Target, a PKD domain-containing protein from Microbacteriaceae: MQPDDCRPEDPLTCAGDPTAPADEPVAPVVVTLRDIASFRPSAPENGMEPGGWAIEGLPANFVAGASVQVMSGTLLGQSADVRFTPVGFRWTHSDGGVVESVGPGATWATLGQREFSPTATSHVYASAGEYTVDLSVVVRAEYRFAGSPWRSIAGTLSLAGAPQRVLVGEFDTVLTQGDCLANPSGPGC

Starting design, a 64-residue minibinder: GAELKIKEDEDGEYFLILLVFDEEKKGLKIPILYFSKDKEKVERLKNSISDETVKELEEYYLAQ

A model of the two together, with the target as the first chain:
């Protein structure tokens, strides 16, 4: 499949080929994701609050660290820049939960919300236990040669963050040792 | 390890909780030590609990 044609009968589209036969197509160069394989963006940060733990039945807030990355290198034999832009975020929790968002999330403080309240990127673990969460960030890529504007590259890449371990505890309202709180110097305290 | 934290709920209650991390069993226990609508009272109690007492509470809850 030819993405773009340089038509030989049109001198504005092809240098040095003004009279070529009409049925002789010229395939244009199309930059692909394979062409930029050497441009390796950094992995996203897979963050959460509280850090590494959650309360059973209450939201934990997942916040990705991902930004636009511009990298310089050699593309098709020429100096070039490649720009990676996050466009999608997916958290996959080991309890079966999946959370998708167009944005990376934000801390409760940044959102102006109470701790343990729902956010666009939060998740509730129904049972105490040890879980993992995996972050996948979908990025689009653009390239440019020196003096040229950015051009899109078809397709997307997925960047994996390191797995985050989550220890989920039960919020227990039953056993307070009132003797220790009322009498800190008592037995067993 | 163990760590004290104050958590506020939707109804304006402040909970003094203890986070008890069981490294051996990869578990977490979150006992409630005290609660009140008076934030300052909960904060004063938290600040009055010594590191030695936190360690003793950790040992108690890990033994459960």
């Amino acid at each position: 499949m030819q993405p773009d044609d340089c038509r030989p009968e049109d001198p504005l589209t092809c240098a040095g080929d003004p009279t070529a036969p009409a049925d002789e197509p010229v395939a244009p160069v199309v930059v692909t994701l394979r062409d930029i394989a050497s441009f390796r963006p950094s992995a996203p940060e897979n963050g959460m609050e509280p850090g590494g733990w959650a309360i059973e039945g209450l939201p934990a807030n997942f916040v990705a660290g991902a930004s636009v990355q511009v990298m310089s290198g050699t593309l098709l034999g020429q100096s070039a820049d490649v720009r990676f832009t996050p466009v999608g975020f997916r958290w996959t929790h080991s309890d079966g939960g999946v959370v998708e968002s167009v944005g990376p999330g934000a801390t409760w403080a940044t959102l102006g919300q109470r701790e343990f309240s729902p956010t666009a990127t939060s998740h509730v673990y129904a049972s105490a236990g040890e879980y993992t969460v995996d972050l996948s960030v979908v990025v689009r890529a653009e390239y440019r040669f020196a003096g040229s504007p950015w051009r899109s590259i078809a397709g997307t890449l997925s960047l994996a963050g390191a797995p985050q371990r989550v220890l989920v505890g039960e919020f227990d309202t039953v056993l307070t040792q009132g003797d220790c709180l009322a009498n800190p110097s008592g037995p067993g305290c | 390890g163990a760590e004290l934290k104050i958590k506020e709920d939707e109804d304006g209650e402040y909970f003094l909780i203890l986070l008890v991390f069981d490294e051996e069993k990869k578990g977490l226990k979150i006992p409630i030590l005290y609660f009140s609508k008076d934030k300052e009272k909960v904060e004063r109690l938290k600040n009055s609990i010594s590191d030695e007492t936190v360690k003793e509470l950790e040992e108690y809850y890990l033994a459960q």

The site combines target strands carrying W53, I55 and L167 to G169 with loops carrying R114 to F116 and E170 to L175. It offers aromatic and aliphatic surface alongside several charged side chains, and the binder meets it mainly with strands and loops. All structures and binding outcomes here are computed, not measured.

## Candidate 1: K29->R

Binder K29, in strand 3, has no steady contact with the target. Swapped into the starting design, K29->R is predicted to impair binding. R29 forms a salt bridge with target D172, so the contacts do not explain the loss. The start remains the working design.

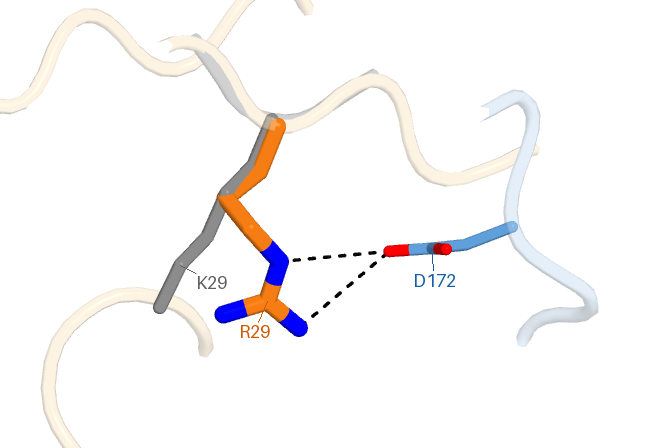
K29->R beside target D172, with the old side chain gray, the new one orange and target residues blue. In every panel, a dashed line is a polar contact in that particular model; the text counts only contacts that most of the models share.

## Candidate 2: F21->V

Binder F21, in strand 2, rests against target W53. In predicted binding, the F21->V variant is severely impaired. It has no reliable placement on the target, probably because valine is too short to replace the aromatic ring against W53. F21 stays.

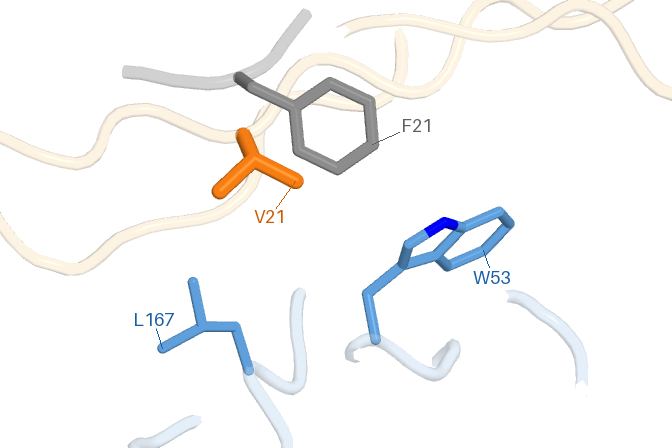
F21->V with target W53 and L167.

## Candidate 3: E10->W

Binder E10, in a loop, lies against target R114 and forms a salt bridge with it. With E10->W, modelled binding suffers badly. W10 makes a backbone hydrogen bond to R114, and binder E8 now leans on that arginine, but apparently neither makes up for the lost charge pair. E10 is kept.

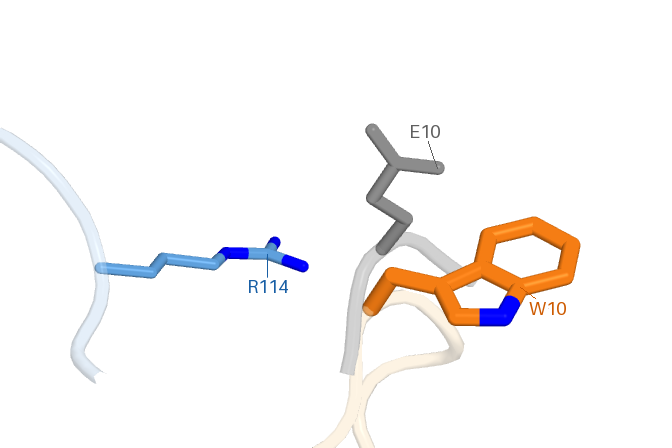
E10->W with target R114.

## Candidate 4: E8->A

Binder E8, in strand 1, only grazes target R114. The E8->A variant is expected to bind less strongly. A8 has no steady contact, and removing a negative charge near the arginine may weaken their attraction. The replacement is dropped.

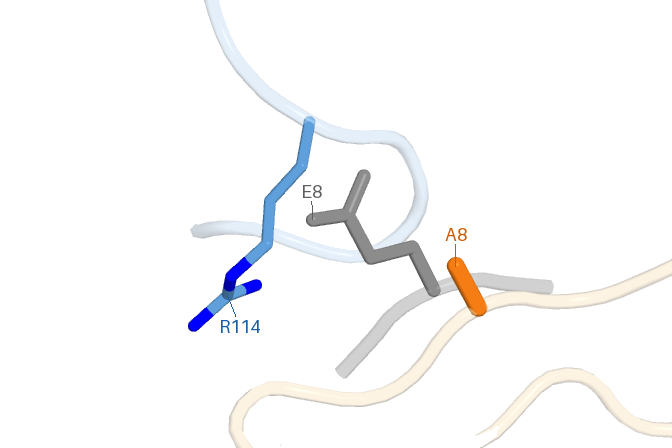
E8->A with target R114.

## Candidate 5: K7->I

Binder K7, in strand 1, lies against target I55, F116 and F171. Swapped into the working design, K7->I boosts predicted binding and is carried forward. I7 keeps both phenylalanine contacts but not I55, and binder I30 loses touch with target W53. An uncharged, branched side chain likely suits this nonpolar patch better than lysine.

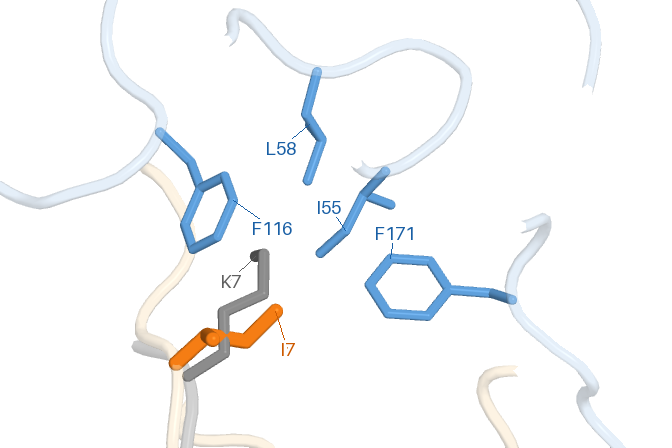
K7->I with target I55, L58, F116 and F171.

## Candidate 6: I17->V and P31->Q

Binder I17, in strand 2, contacts target F171, while loop residue P31 brushes target D172. In modelled binding, the double variant is essentially unchanged. V17 only just reaches F171, Q31 has no steady contact, and binder I32 loses its backbone hydrogen bond with D172. These losses seem tolerable together, but neither replacement is kept.

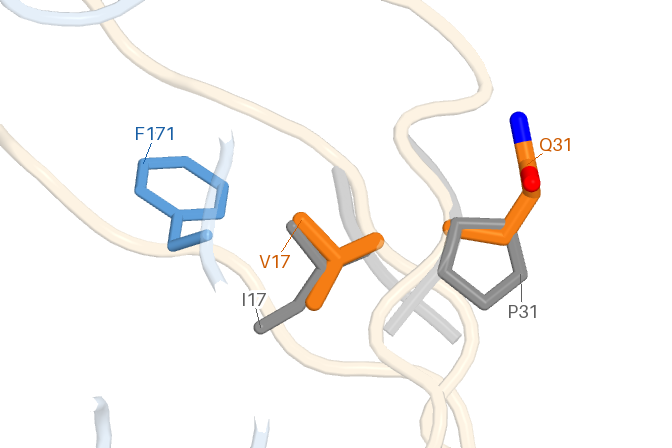
I17->V and P31->Q with target F171, the old binder laid onto the new pose.

## Candidate 7: I32->H

Binder I32, in a loop, touches target F171 and shares a backbone hydrogen bond with target D172. With I32->H, predicted binding suffers. H32 keeps F171 but loses the bond, and binder F15 takes over from I7 against F171. The previous candidate loses that bond without apparent cost, so the more polar side chain or the altered packing is a likelier cause. I32 stays.

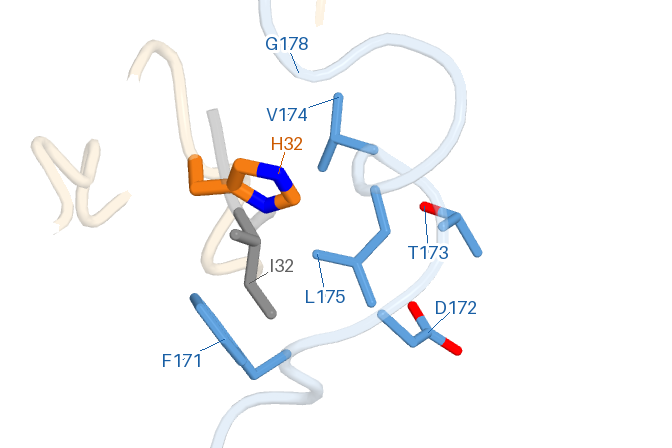
I32->H with target F171 to L175 and G178.

## Candidate 8: K5->W

Binder K5, in strand 1, contacts target W53 and F116 and forms a salt bridge with E115. The K5->W variant is expected to bind about as strongly. W5 retains only W53, and binder I32 loses its backbone bond with target D172. Aromatic contact with W53 may offset the losses. The working design keeps K5.

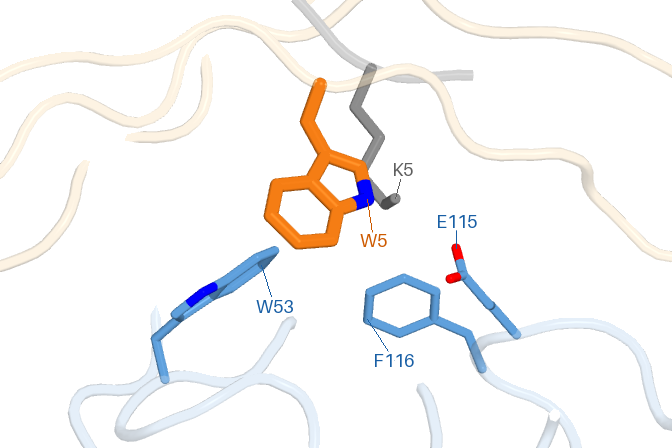
K5->W with target W53, E115 and F116.

## Candidate 9: K29->R and L45->V

Binder K29 has no steady partner, and L45, in helix 1, sits against target L181. Introduced together, K29->R and L45->V boost computed binding, and both join the working design. R29 forms a salt bridge with target D172, while V45 contacts target A182. K29->R alone fares worse in the starting design and L45->V is untested alone, so the gain cannot be assigned to either.

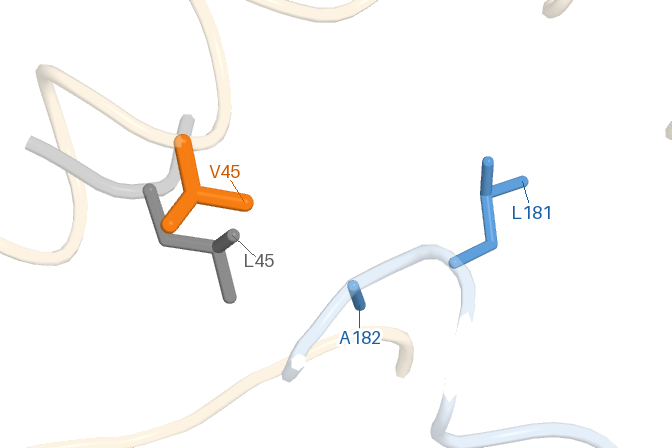
L45->V with target L181 and A182.

## Candidate 10: Y34->F

Binder Y34, in strand 4, rests on target A182. In predicted binding, the Y34->F variant is about the same. F34 only skims target L181, which suggests that neither the hydroxyl nor the A182 contact contributes much. Y34 remains.

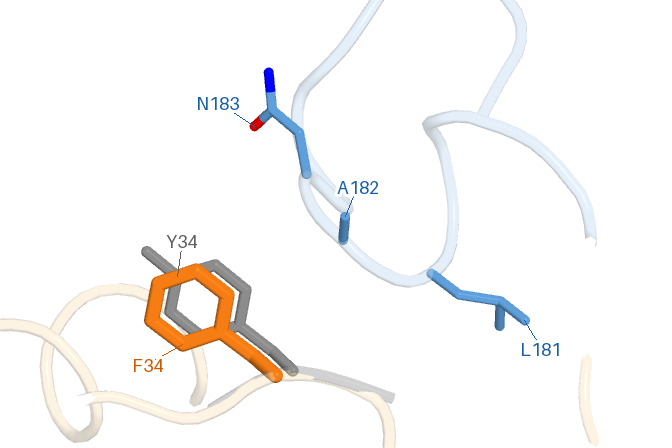
Y34->F with target L181, A182 and N183.

## Candidate 11: L28->A

Binder L28, in strand 3, nestles against target W53, L167, V168 and G169. With L28->A, modelled binding suffers heavily. No dependable bound arrangement emerges, probably because a methyl group cannot fill the space that leucine occupies against these target strands. L28 is retained.

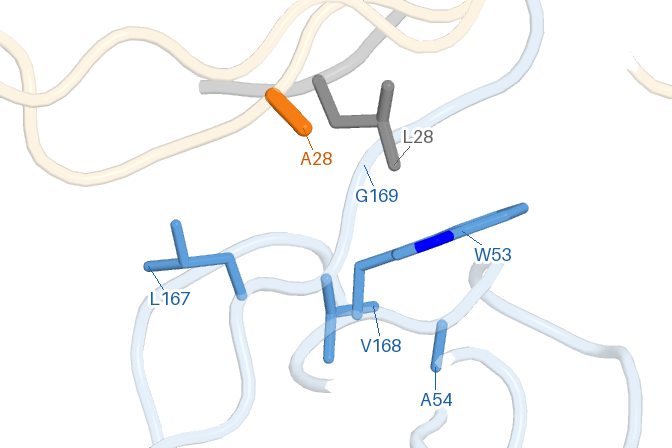
L28->A with target W53, A54 and L167 to G169.

## Candidate 12: L33->V

Binder L33, in strand 4, makes glancing contact with target D179, A182 and N183. The L33->V variant is predicted to bind about as strongly. V33 has no steady contact, so those peripheral touches appear dispensable. The replacement is not adopted.

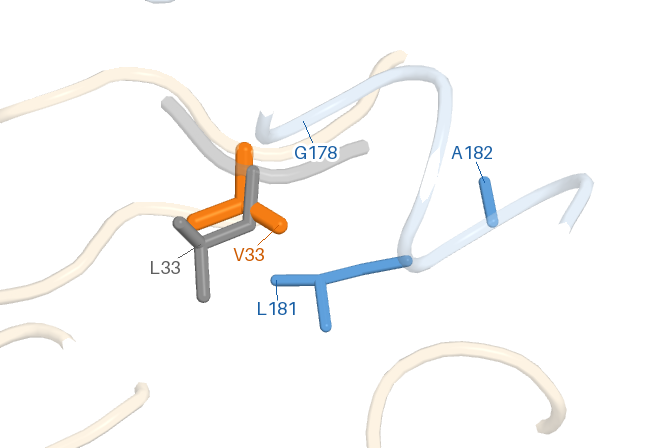
L33->V with target G178, L181 and A182.

## Candidate 13: F15->Y

Binder F15, in strand 2, has no steady target contact in the working design. Swapping in F15->Y does not appreciably alter predicted binding. Y15 has none either, so its hydroxyl presumably finds no partner on the target. F15 stays.

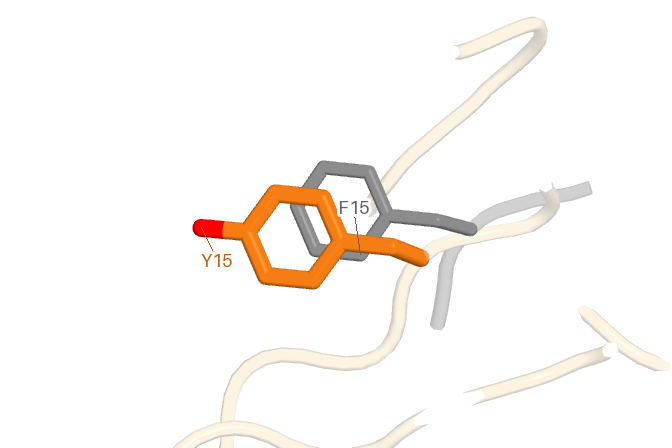
F15->Y, with no target residue close enough to be drawn.

## Candidate 14: I30->Y and P31->N

Binder I30, in a loop, contacts target I55, G169 and F171 and shares a backbone hydrogen bond with D172, which binder P31 touches lightly. In computed binding, the double variant is greatly impaired. It has no reliable bound position. Tyrosine may be too bulky here, or losing proline may loosen the loop, and this pair cannot separate the two. Neither is kept.

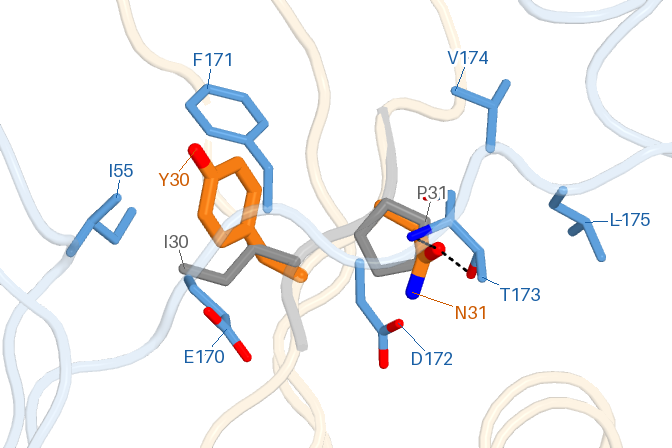
I30->Y and P31->N with target I55 and E170 to L175.

## Candidate 15: I30->K

Here binder I30, which sits against target I55, G169 and F171, is replaced alone. With I30->K, predicted binding suffers sharply. The binder again cannot be placed with confidence, plausibly because burying a charge in this nonpolar spot is costly. I30 stays.

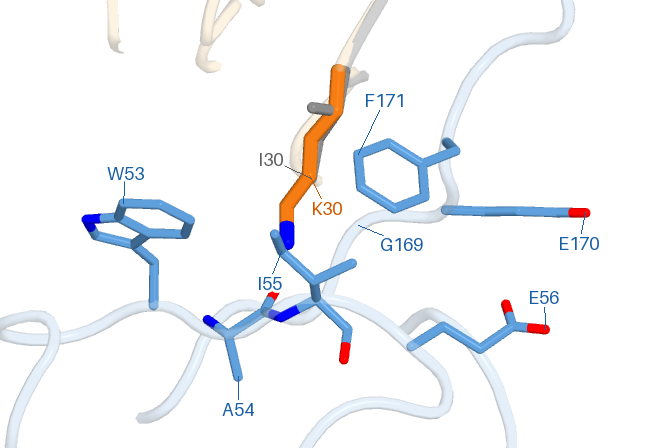
I30->K laid onto the earlier design's pose, with target W53 to E56 and G169 to F171.

## Candidate 16: R29->H and I30->R

Binder R29 forms a salt bridge with target D172, next to I30 on target I55, G169 and F171. The double variant is expected to bind far less strongly. In a different pose, H29 touches and hydrogen-bonds to target T173, while R30 keeps the backbone bond with D172, adds a salt bridge to it and contacts target V174. The new contacts apparently cannot replace the nonpolar packing of I30, in line with I30->K, though R29->H may share the cost. Both are dropped.

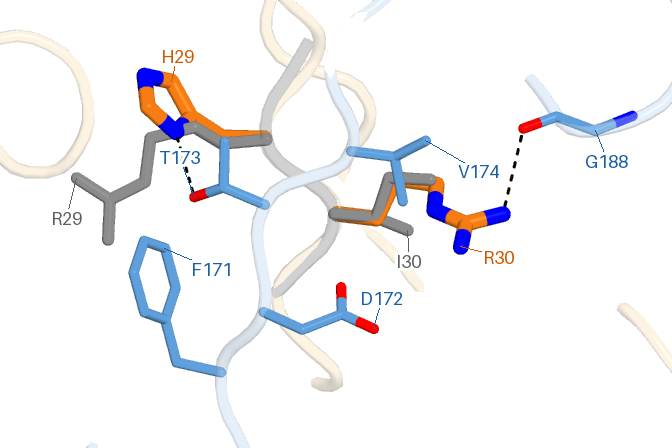
R29->H and I30->R with target F171 to V174 and G188, the old binder laid onto the new pose.

## Candidate 17: D9->M

Binder D9, in strand 1, only brushes target R114. Swapped into the working design, D9->M boosts predicted binding and is kept. M9 reaches target L58 and F171 and the pose shifts, with binder F15 gaining contact with F171 and binder Y34 leaving target A182. The flexible nonpolar side chain likely extends the hydrophobic interface in a way aspartate cannot.

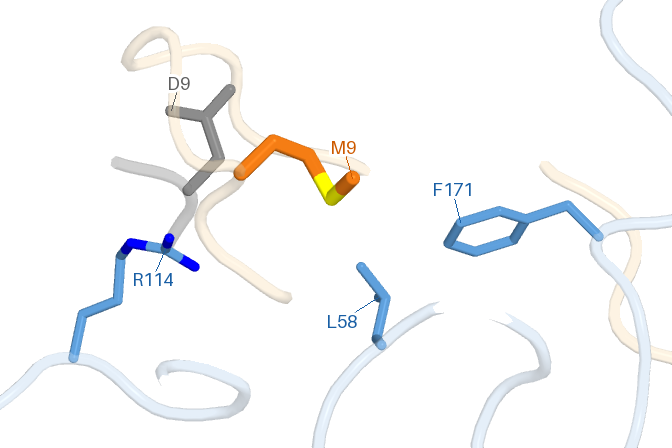
D9->M with target L58, R114 and F171.

## The final design and what the target favors

The best design overall: GAELKIIEMEDGEYFLILLVFDEEKKGLRIPILYFSKDKEKVERVKNSISDETVKELEEYYLAQ

It carries K7->I, D9->M, K29->R and L45->V. Its interface is modelled with confidence, and its predicted binding is far better than that of the start.

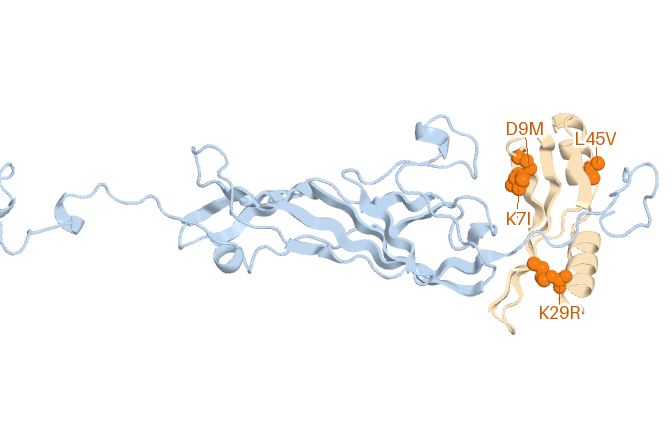
The final complex, with the target pale blue, the binder pale orange and side chains that differ from the start as orange spheres.

The predictions favor a binder that covers target W53 and F171 with well-fitted hydrophobic side chains. Around W53 and L167, that means an aromatic ring at binder position 21 and leucine at 28, since shrinking either is very costly. Around F171, it means isoleucine at binder positions 7, 30 and 32 and methionine at 9. Position 30 also pairs its backbone with target D172, and every candidate that replaces it fares far worse.

Beside this core, the predictions favor glutamates at binder positions 8 and 10, near target R114. Arginine at 29 pairs with target D172, but appears in an improved design only alongside binder I7 and V45. Binder positions 5, 15, 17, 31, 33 and 34 tolerate the replacements tried, without gain. The changes to avoid are trimming F21 or L28, putting charged or polar side chains at 30 or 32, and removing the acids near R114. A new salt bridge alone is no assurance of better predicted binding.